Substitutions in a nanobody against Immunity protein 8

The target was Immunity protein 8 from Eubacteriales: MEDIFYLSTKKINVKDINKIAEKVNVKSTFIPKTLDVLEIEYCDGITASWFNMSLCEFQEPEDEKFLNDNKIEAVFCISHHPRNLKIIMPHIKNVLKEYGGWIGNDNEKFQPWFNLENIESFEYQI

The starting nanobody, numbered sequentially along its chain: QVQLVESGGGSVQAGGSLRLSCAASGTTSSIEIMGWFRQAPGKEREGVAALRIGKDRSYYADSVKGRFTVSLDNAKNTVYLQMNSLKPEDTALYYCAADNDDSLSFLLGGGIDYWGQGTQVTVSA

Predicted complex (target, then binder):
Amino acid sequence: MEDIFYLSTKKINVKDINKIAEKVNVKSTFIPKTLDVLEIEYCDGITASWFNMSLCEFQEPEDEKFLNDNKIEAVFCISHHPRNLKIIMPHIKNVLKEYGGWIGNDNEKFQPWFNLENIESFEYQI
Amino acid sequence: QVQLVESGGGSVQAGGSLRLSCAASGTTSSIEIMGWFRQAPGKEREGVAALRIGKDRSYYADSVKGRFTVSLDNAKNTVYLQMNSLKPEDTALYYCAADNDDSLSFLLGGGIDYWGQGTQVTVSA
């Protein structure tokens, strides 16, 4: 399993991400009662989870400054199997199209970033 | 092999506090995430809190946000769960868990490498 991040300047919840999943005709979705997460089966055996991260869960001062400086209002952690990312990408692109923002990596300051205009550079690395 | 030993469970009245500890021993250098699960009688085990080691990031179930805090003592390989403002619905067997994969999918409970035996928390009205 591997984590990538969706960052947006808009206030977004798991129900908003789920509406986009419905538009791309995923096989099934589930929002559990106990976790702020959207669990998705994109097709048979191909799953990912979009964790809505509370911004206060970023404890490092550099992370807090980064989020504030860039006016980030939502961060989702997308947990997935690396081999499945190409199948997940249509959903990601539609989220970027609807709400803007970036796909970031599990590194300091989520670098490197990819928006809808340069997301193909991220896909090439897959 | 990694062994996880929980402690600090007990009985408390609603509104009270408890602090759970989980000491990790063995080949602990490969652990990338640690956290807590709980299981009430007749219910499925659920993720409560997790801390990504080295990333300094923690995550919480909605029902415990603002009341519970997960923290790590790297020198002792020990993770803590500070539980404040306890409610009767927090009554459960609490499990420590650890995994070598550095992913939040940990909180979903599948494919976890290491589990403790559990410590009972009972909150009376």

All structures and binding effects here were computed, not measured.

Trial 1 was p.Lys55Trp/p.Arg57Phe/p.Leu108Phe. In the binder's CDR2 loop, Lys55 and Arg57 formed salt bridges with target Asp106 and Asp63, respectively; in CDR3, Leu108 lay against target Glu39 and Phe51. The variant was a far poorer predicted binder, with no reliable pose. Removing two positive charges beside an acidic surface was a plausible cause.

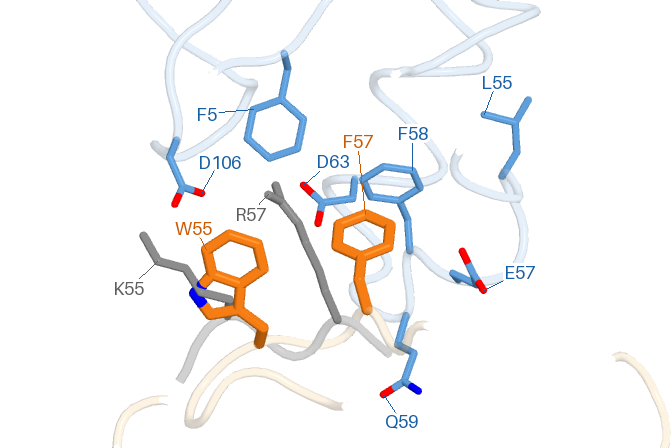
p.Arg57Phe and p.Lys55Trp, overlaid on the earlier pose near target Phe58, Asp63 and Asp106, with old side chains gray, new ones orange and target residues blue. The close-ups each come from a single predicted structure, whose polar contacts are dashed; the text goes by what most predictions agree on, which may be fewer bonds.

Trial 2 applied p.Asp56Leu/p.Ser58Gly/p.Leu108Asn to the starting design. Asp56 sat near the like-charged target Glu60, Ser58 hydrogen-bonded to target Gln59, and Leu108 touched target Phe51. The predicted effect was strongly negative, and the binder could not be placed with confidence. Losing a hydroxyl and a hydrophobic contact may have outweighed any relief of charge repulsion.

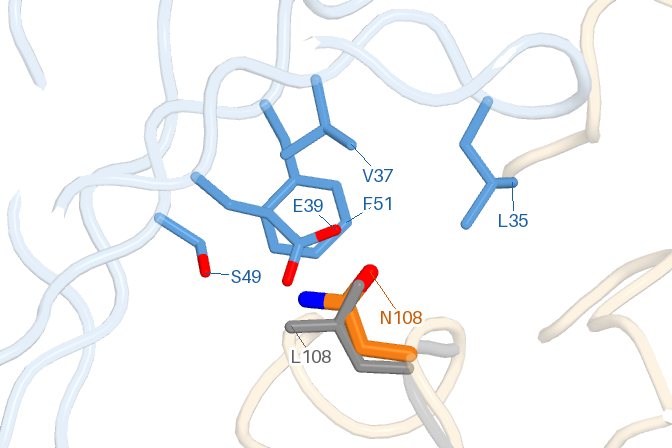
p.Leu108Asn, overlaid on the earlier pose near target Glu39 and Phe51.

Trial 3 introduced p.Asp56Ser/p.Ser103Thr/p.Leu107Pro. Asp56 neighboured target Glu60, Ser103 hydrogen-bonded to target Asp3 and Ser79, and Leu107 grazed target Leu35 and Phe51. This design came out far behind in the prediction, without a dependable pose. Proline restricts the backbone and threonine adds a branch, so either might have distorted CDR3.

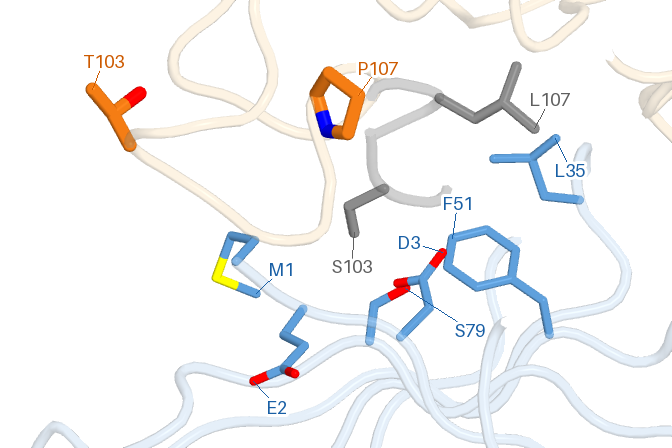
p.Leu107Pro and p.Ser103Thr, overlaid on the earlier pose near target Asp3, Leu35 and Ser79.

Trial 4 was p.Arg57Lys/p.Ser58Asn. Arg57 rested on target Phe58 and Phe110 while pairing with Asp63, and Ser58 bonded to target Gln59. Together the substitutions were predicted to weaken binding. Lys57 kept arginine's contacts and added target Phe5, but Asn58 only brushed the surface, and binder Lys55 and Tyr60 each lost a hydrogen bond. That made position 58 the likelier source of trouble.

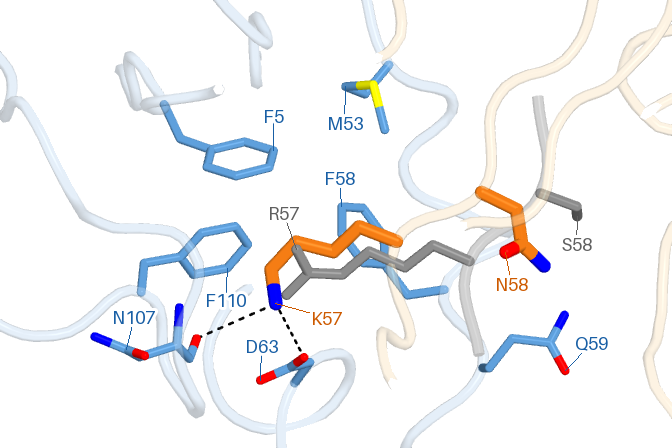
p.Arg57Lys and p.Ser58Asn with target Phe5, Phe58, Gln59 and Asp63.

In trial 5, p.Tyr59Leu/p.Ser105His replaced a CDR2 tyrosine lying on target Met53 and Glu57 and a CDR3 serine touching target Met1. By the model, the variant was much less likely to bind, and no convincing pose emerged. Leucine offers glutamate no polar partner, and histidine may have been too bulky at 105.

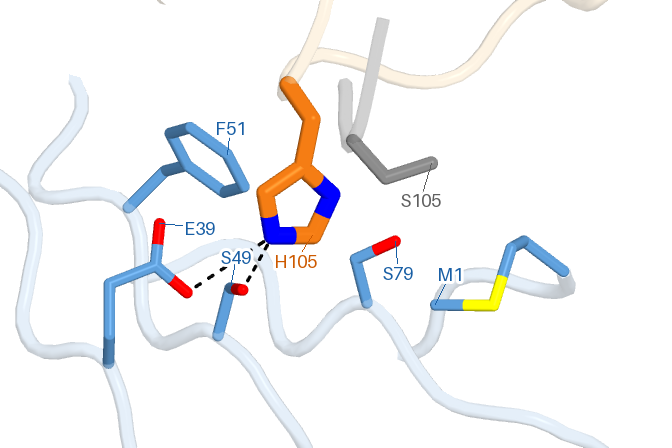
p.Ser105His with target Met1, Phe51 and Ser79.

Trial 6 combined p.Gly54Ala/p.Tyr59His/p.Gly110Ala. Neither glycine had a lasting contact, while Tyr59 lay on target Met53 and Glu57. The result was a better predicted binder and became the running best. His59 hydrogen-bonded to target Glu57, and binder Asp101 picked up target Met1. The imidazole ring probably suited the glutamate, although the alanines, still without steady contacts, could have helped by stiffening their loops.

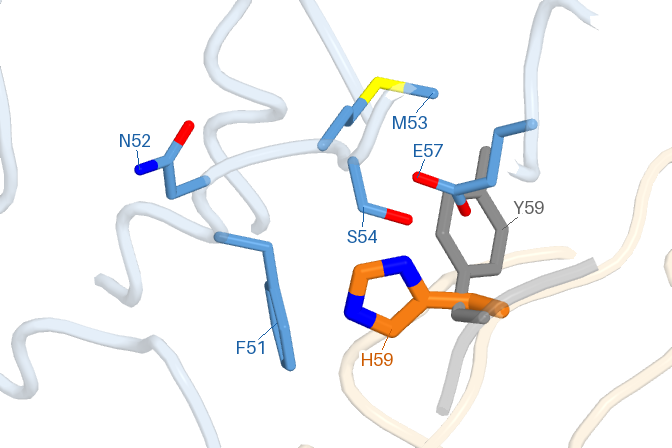
p.Tyr59His with target Phe51, Met53 and Glu57.

Trial 7 made p.Leu107Phe/p.Leu108Ile in that design. Leu107 lightly touched target Leu35 and Phe51, and Leu108 met target Glu39 and Phe51. The predicted effect was negative. Phe107 found no steady partner, Ile108 contacted target Val37 and Phe51, and the binder shifted, separating its framework residues Glu46 and Asp62 from target Thr34. Both replacements were hydrophobic, so shape seemed to matter here too.

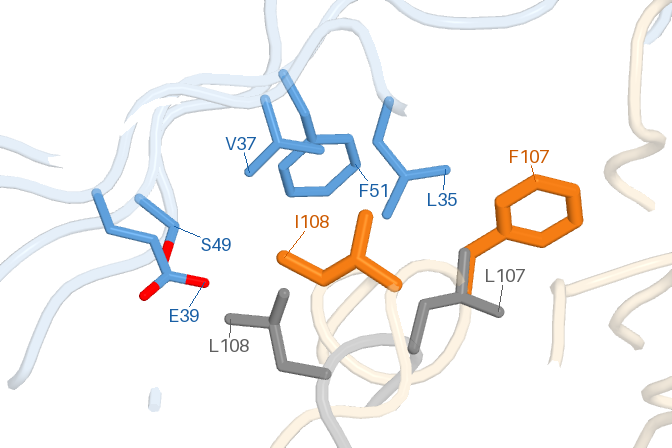
p.Leu108Ile and p.Leu107Phe with target Leu35, Val37, Glu39 and Phe51.

Trial 8 was p.Arg52Lys/p.Ser105Gly. In the running best, Arg52 of CDR2 paired with target Asp106, and the Ser105 backbone bonded to target Ser79. This pair was predicted to strengthen binding and was carried forward. Lys52 bridged both target Asp3 and Asp106, binder Arg57 also reached Asp106, and Gly105 kept the backbone bond. Lysine's compact charged tip may have fitted better between the aspartates.

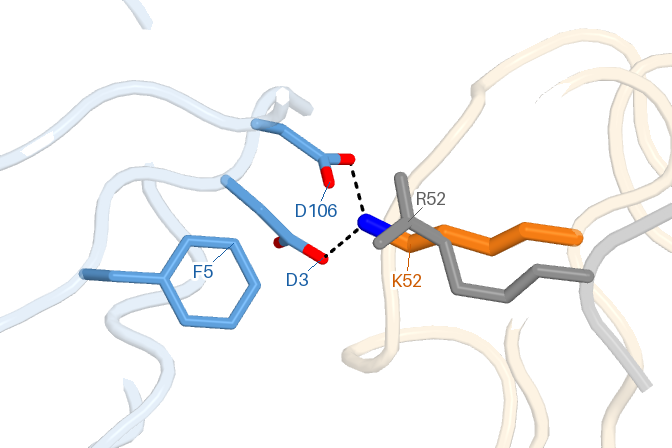
p.Arg52Lys with target Asp3, Phe5 and Asp106.

Trial 9 introduced p.Lys52Arg/p.Asp56Gly/p.His59Tyr. Lys52 bridged target Asp3 and Asp106, Asp56 lay near target Glu60, and His59 bonded to target Glu57. The variant fell far behind the running best in the prediction. Arg52 kept both salt bridges and Gly56 made only glancing contacts, while Tyr59 left Glu57 for target Phe51, Met53 and the Asp36 backbone. Losing the bond to Glu57 was the clearest candidate explanation.

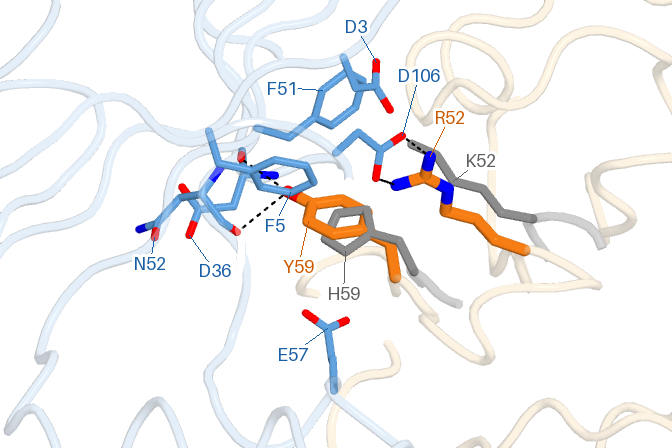
p.His59Tyr and p.Lys52Arg with target Asp3, Asp36, Glu57 and Asp106.

Trial 10 was p.Asp56Gly/p.Arg57Lys/p.Gly105Ala. Asp56 still faced target Glu60, Arg57 contacted target Phe5, Phe58, Asp63 and Asp106, and Gly105 bonded to target Ser79. The design came out ahead in the prediction and became the running best. Gly56 and binder Ser58 formed backbone-to-backbone hydrogen bonds with target Gln59 and Glu57, respectively. Lys57 kept both salt bridges and added target Phe110, while Ala105 touched target Met1. Removing the repelling aspartate may have let CDR2 settle closer. Gly56 and Lys57 had each appeared in a losing variant, however, so their value probably depended on the surrounding residues.

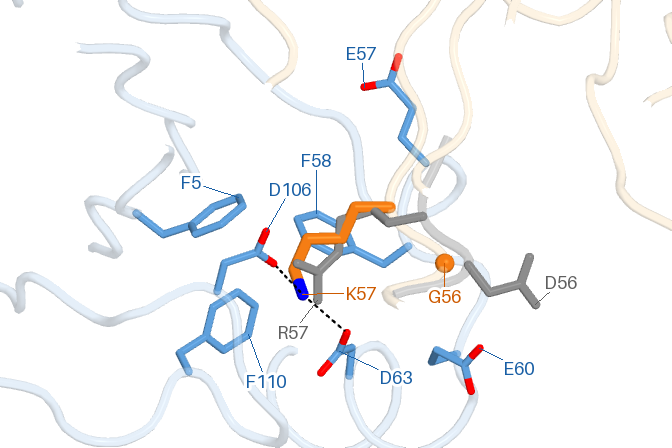
p.Arg57Lys and p.Asp56Gly with target Phe58, Glu60, Asp63 and Asp106.

Trial 11 applied p.Lys52Arg/p.Ser58Thr/p.His59Tyr to this design. Lys52 held target Asp3 and Asp106, while Ser58 and His59 both bonded to target Glu57. Binding was predicted to weaken greatly. The pose moved: Arg52 kept only Asp106, Thr58 lay on target Gln59, and Tyr59 on target Met53 and Phe58. Binder Lys55 also lost its salt bridge. The larger side chains apparently could not maintain the close fit around Glu57.

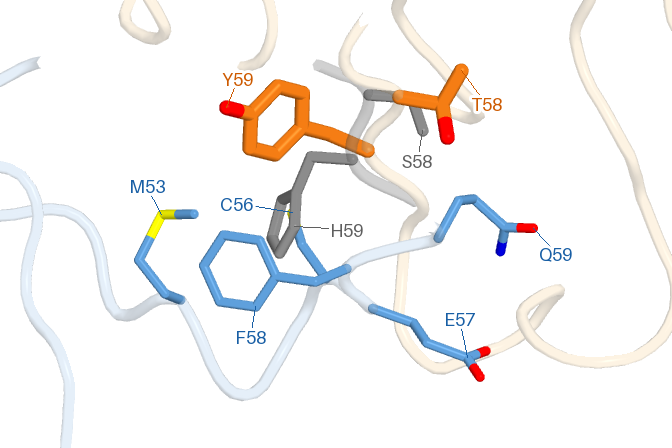
p.His59Tyr and p.Ser58Thr near target Glu57, Phe58 and Gln59, with the old binder overlaid on the new pose.

Trial 12 combined p.Ser58Ala/p.Asp102Gly/p.Leu108Trp. Ser58 bonded to the target Glu57 backbone, Asp102 in CDR3 sat near the like-charged target Asp106, and Leu108 met target Glu39 and Phe51. This was a much poorer predicted binder. In a shifted pose, Ala58 bonded through its backbone to target Glu60, Gly102 skimmed target Asp3, and Trp108 retained only Phe51. The missing hydroxyl or the bulky indole could have displaced the binder.

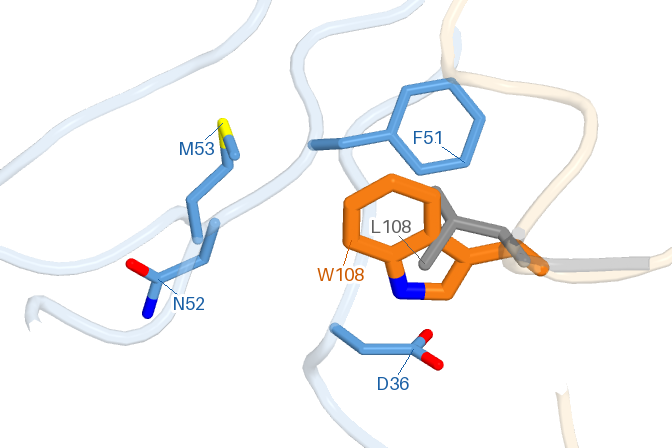
p.Leu108Trp near target Asp36, Phe51 and Met53, with the old binder overlaid on the new pose.

Trial 13 changed CDR3 with p.Asp101Phe/p.Ser103Asn/p.Leu108Asn. Asp101 grazed target Met1, Ser103 bonded to target Asp3 and Ser79, and Leu108 lay against target Phe51. The model rated the variant far less likely to bind and gave no trustworthy pose. Asparagine may have been too long for the serine's site and too polar for the leucine's.

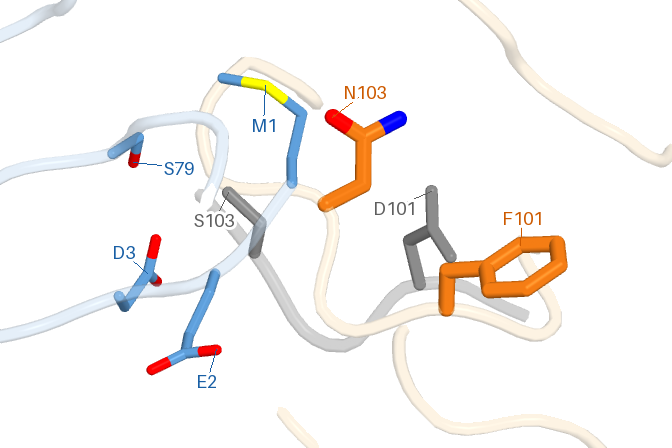
p.Ser103Asn and p.Asp101Phe, overlaid on the earlier pose near target Met1, Asp3 and Ser79.

Trial 14 was p.Lys57Tyr/p.Asp101Leu/p.Leu108His. Lys57 paired with target Asp63 and Asp106 amid phenylalanines, Asp101 brushed target Met1, and Leu108 touched target Glu39 and Phe51. The predicted effect was large and negative. Tyr57 packed well and hydrogen-bonded to Asp106 but made no salt bridges. Leu101 rested on Met1, and His108 left Phe51, bonding to target Glu39 and Ser49. The new hydrogen bonds seemingly could not repay the lost charge and hydrophobic contact.

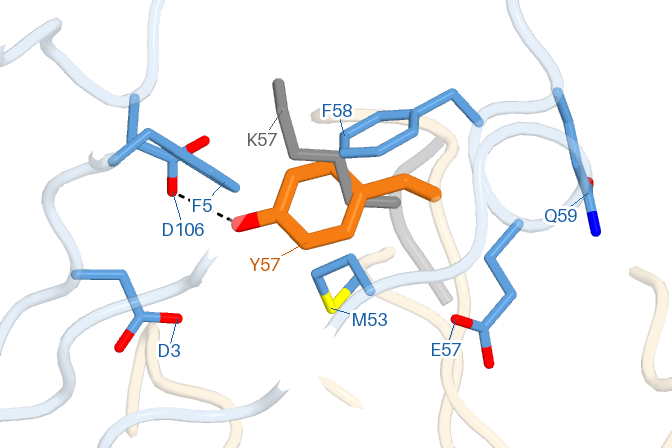
p.Lys57Tyr with target Phe5, Met53, Phe58 and Asp106.

Trial 15 introduced p.Lys52Asn/p.Lys55Arg/p.Ser58Thr. Both lysines paired with target Asp106, Lys52 also held target Asp3, and Ser58 bonded to target Glu57. The prediction put this variant far behind. Asn52 had no steady contact, and Thr58 lost serine's bonds. Arg55 bridged target Asp63 and Asp106, but binder Lys57 lost Asp63. The missing charge at 52 and a loosened CDR2 probably both contributed.

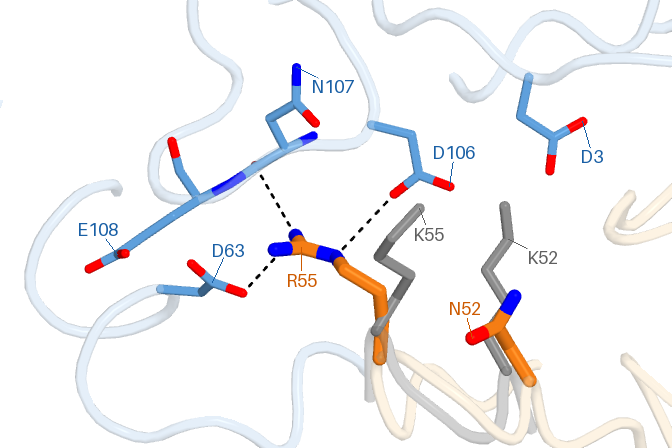
p.Lys55Arg and p.Lys52Asn with target Asp3, Asp63, Asp106 and Asn107.

The best design overall came from trial 10. It carried p.Arg52Lys/p.Gly54Ala/p.Asp56Gly/p.Arg57Lys/p.Tyr59His/p.Ser105Ala/p.Gly110Ala and was a far better predicted binder than the start, with a confidently modelled interface.

Its sequence: QVQLVESGGGSVQAGGSLRLSCAASGTTSSIEIMGWFRQAPGKEREGVAALKIAKGKSHYADSVKGRFTVSLDNAKNTVYLQMNSLKPEDTALYYCAADNDDSLAFLLGAGIDYWGQGTQVTVSA

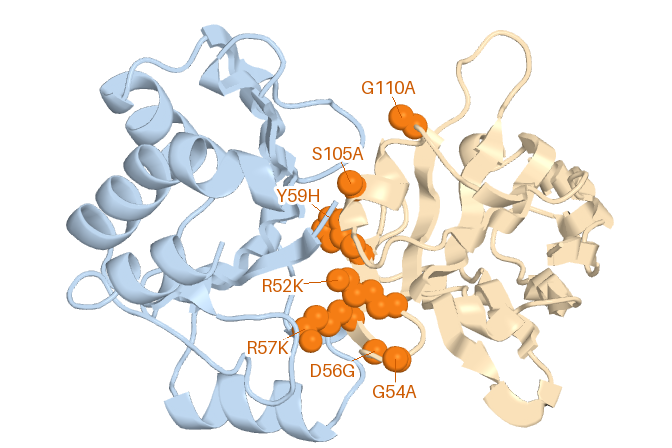
The final complex, with the target pale blue, the binder pale orange and side chains that differ from the start as orange spheres.

For this target, the predictions favor positive charge in CDR2: lysines at binder positions 52, 55 and 57, facing target Asp3, Asp63 and Asp106, with Lys57 also lying among the target's phenylalanines. Beside them, they favor binder Gly56 and Ser58 for backbone pairing with target Gln59 and Glu57, and His59 for a further hydrogen bond to Glu57. In CDR3, they favor Ser103 for target Asp3 and Ser79, a small residue at 105, and leucines at 104, 107 and 108 on the hydrophobic patch around target Phe51 and Leu35.

The changes to avoid are neutralizing the lysines, returning tyrosine to 59, and replacing Ser58, Ser103 or Leu108. Every variant with such a change fared worse in the predictions, though no substitution was tested alone, so each preference remains an inference.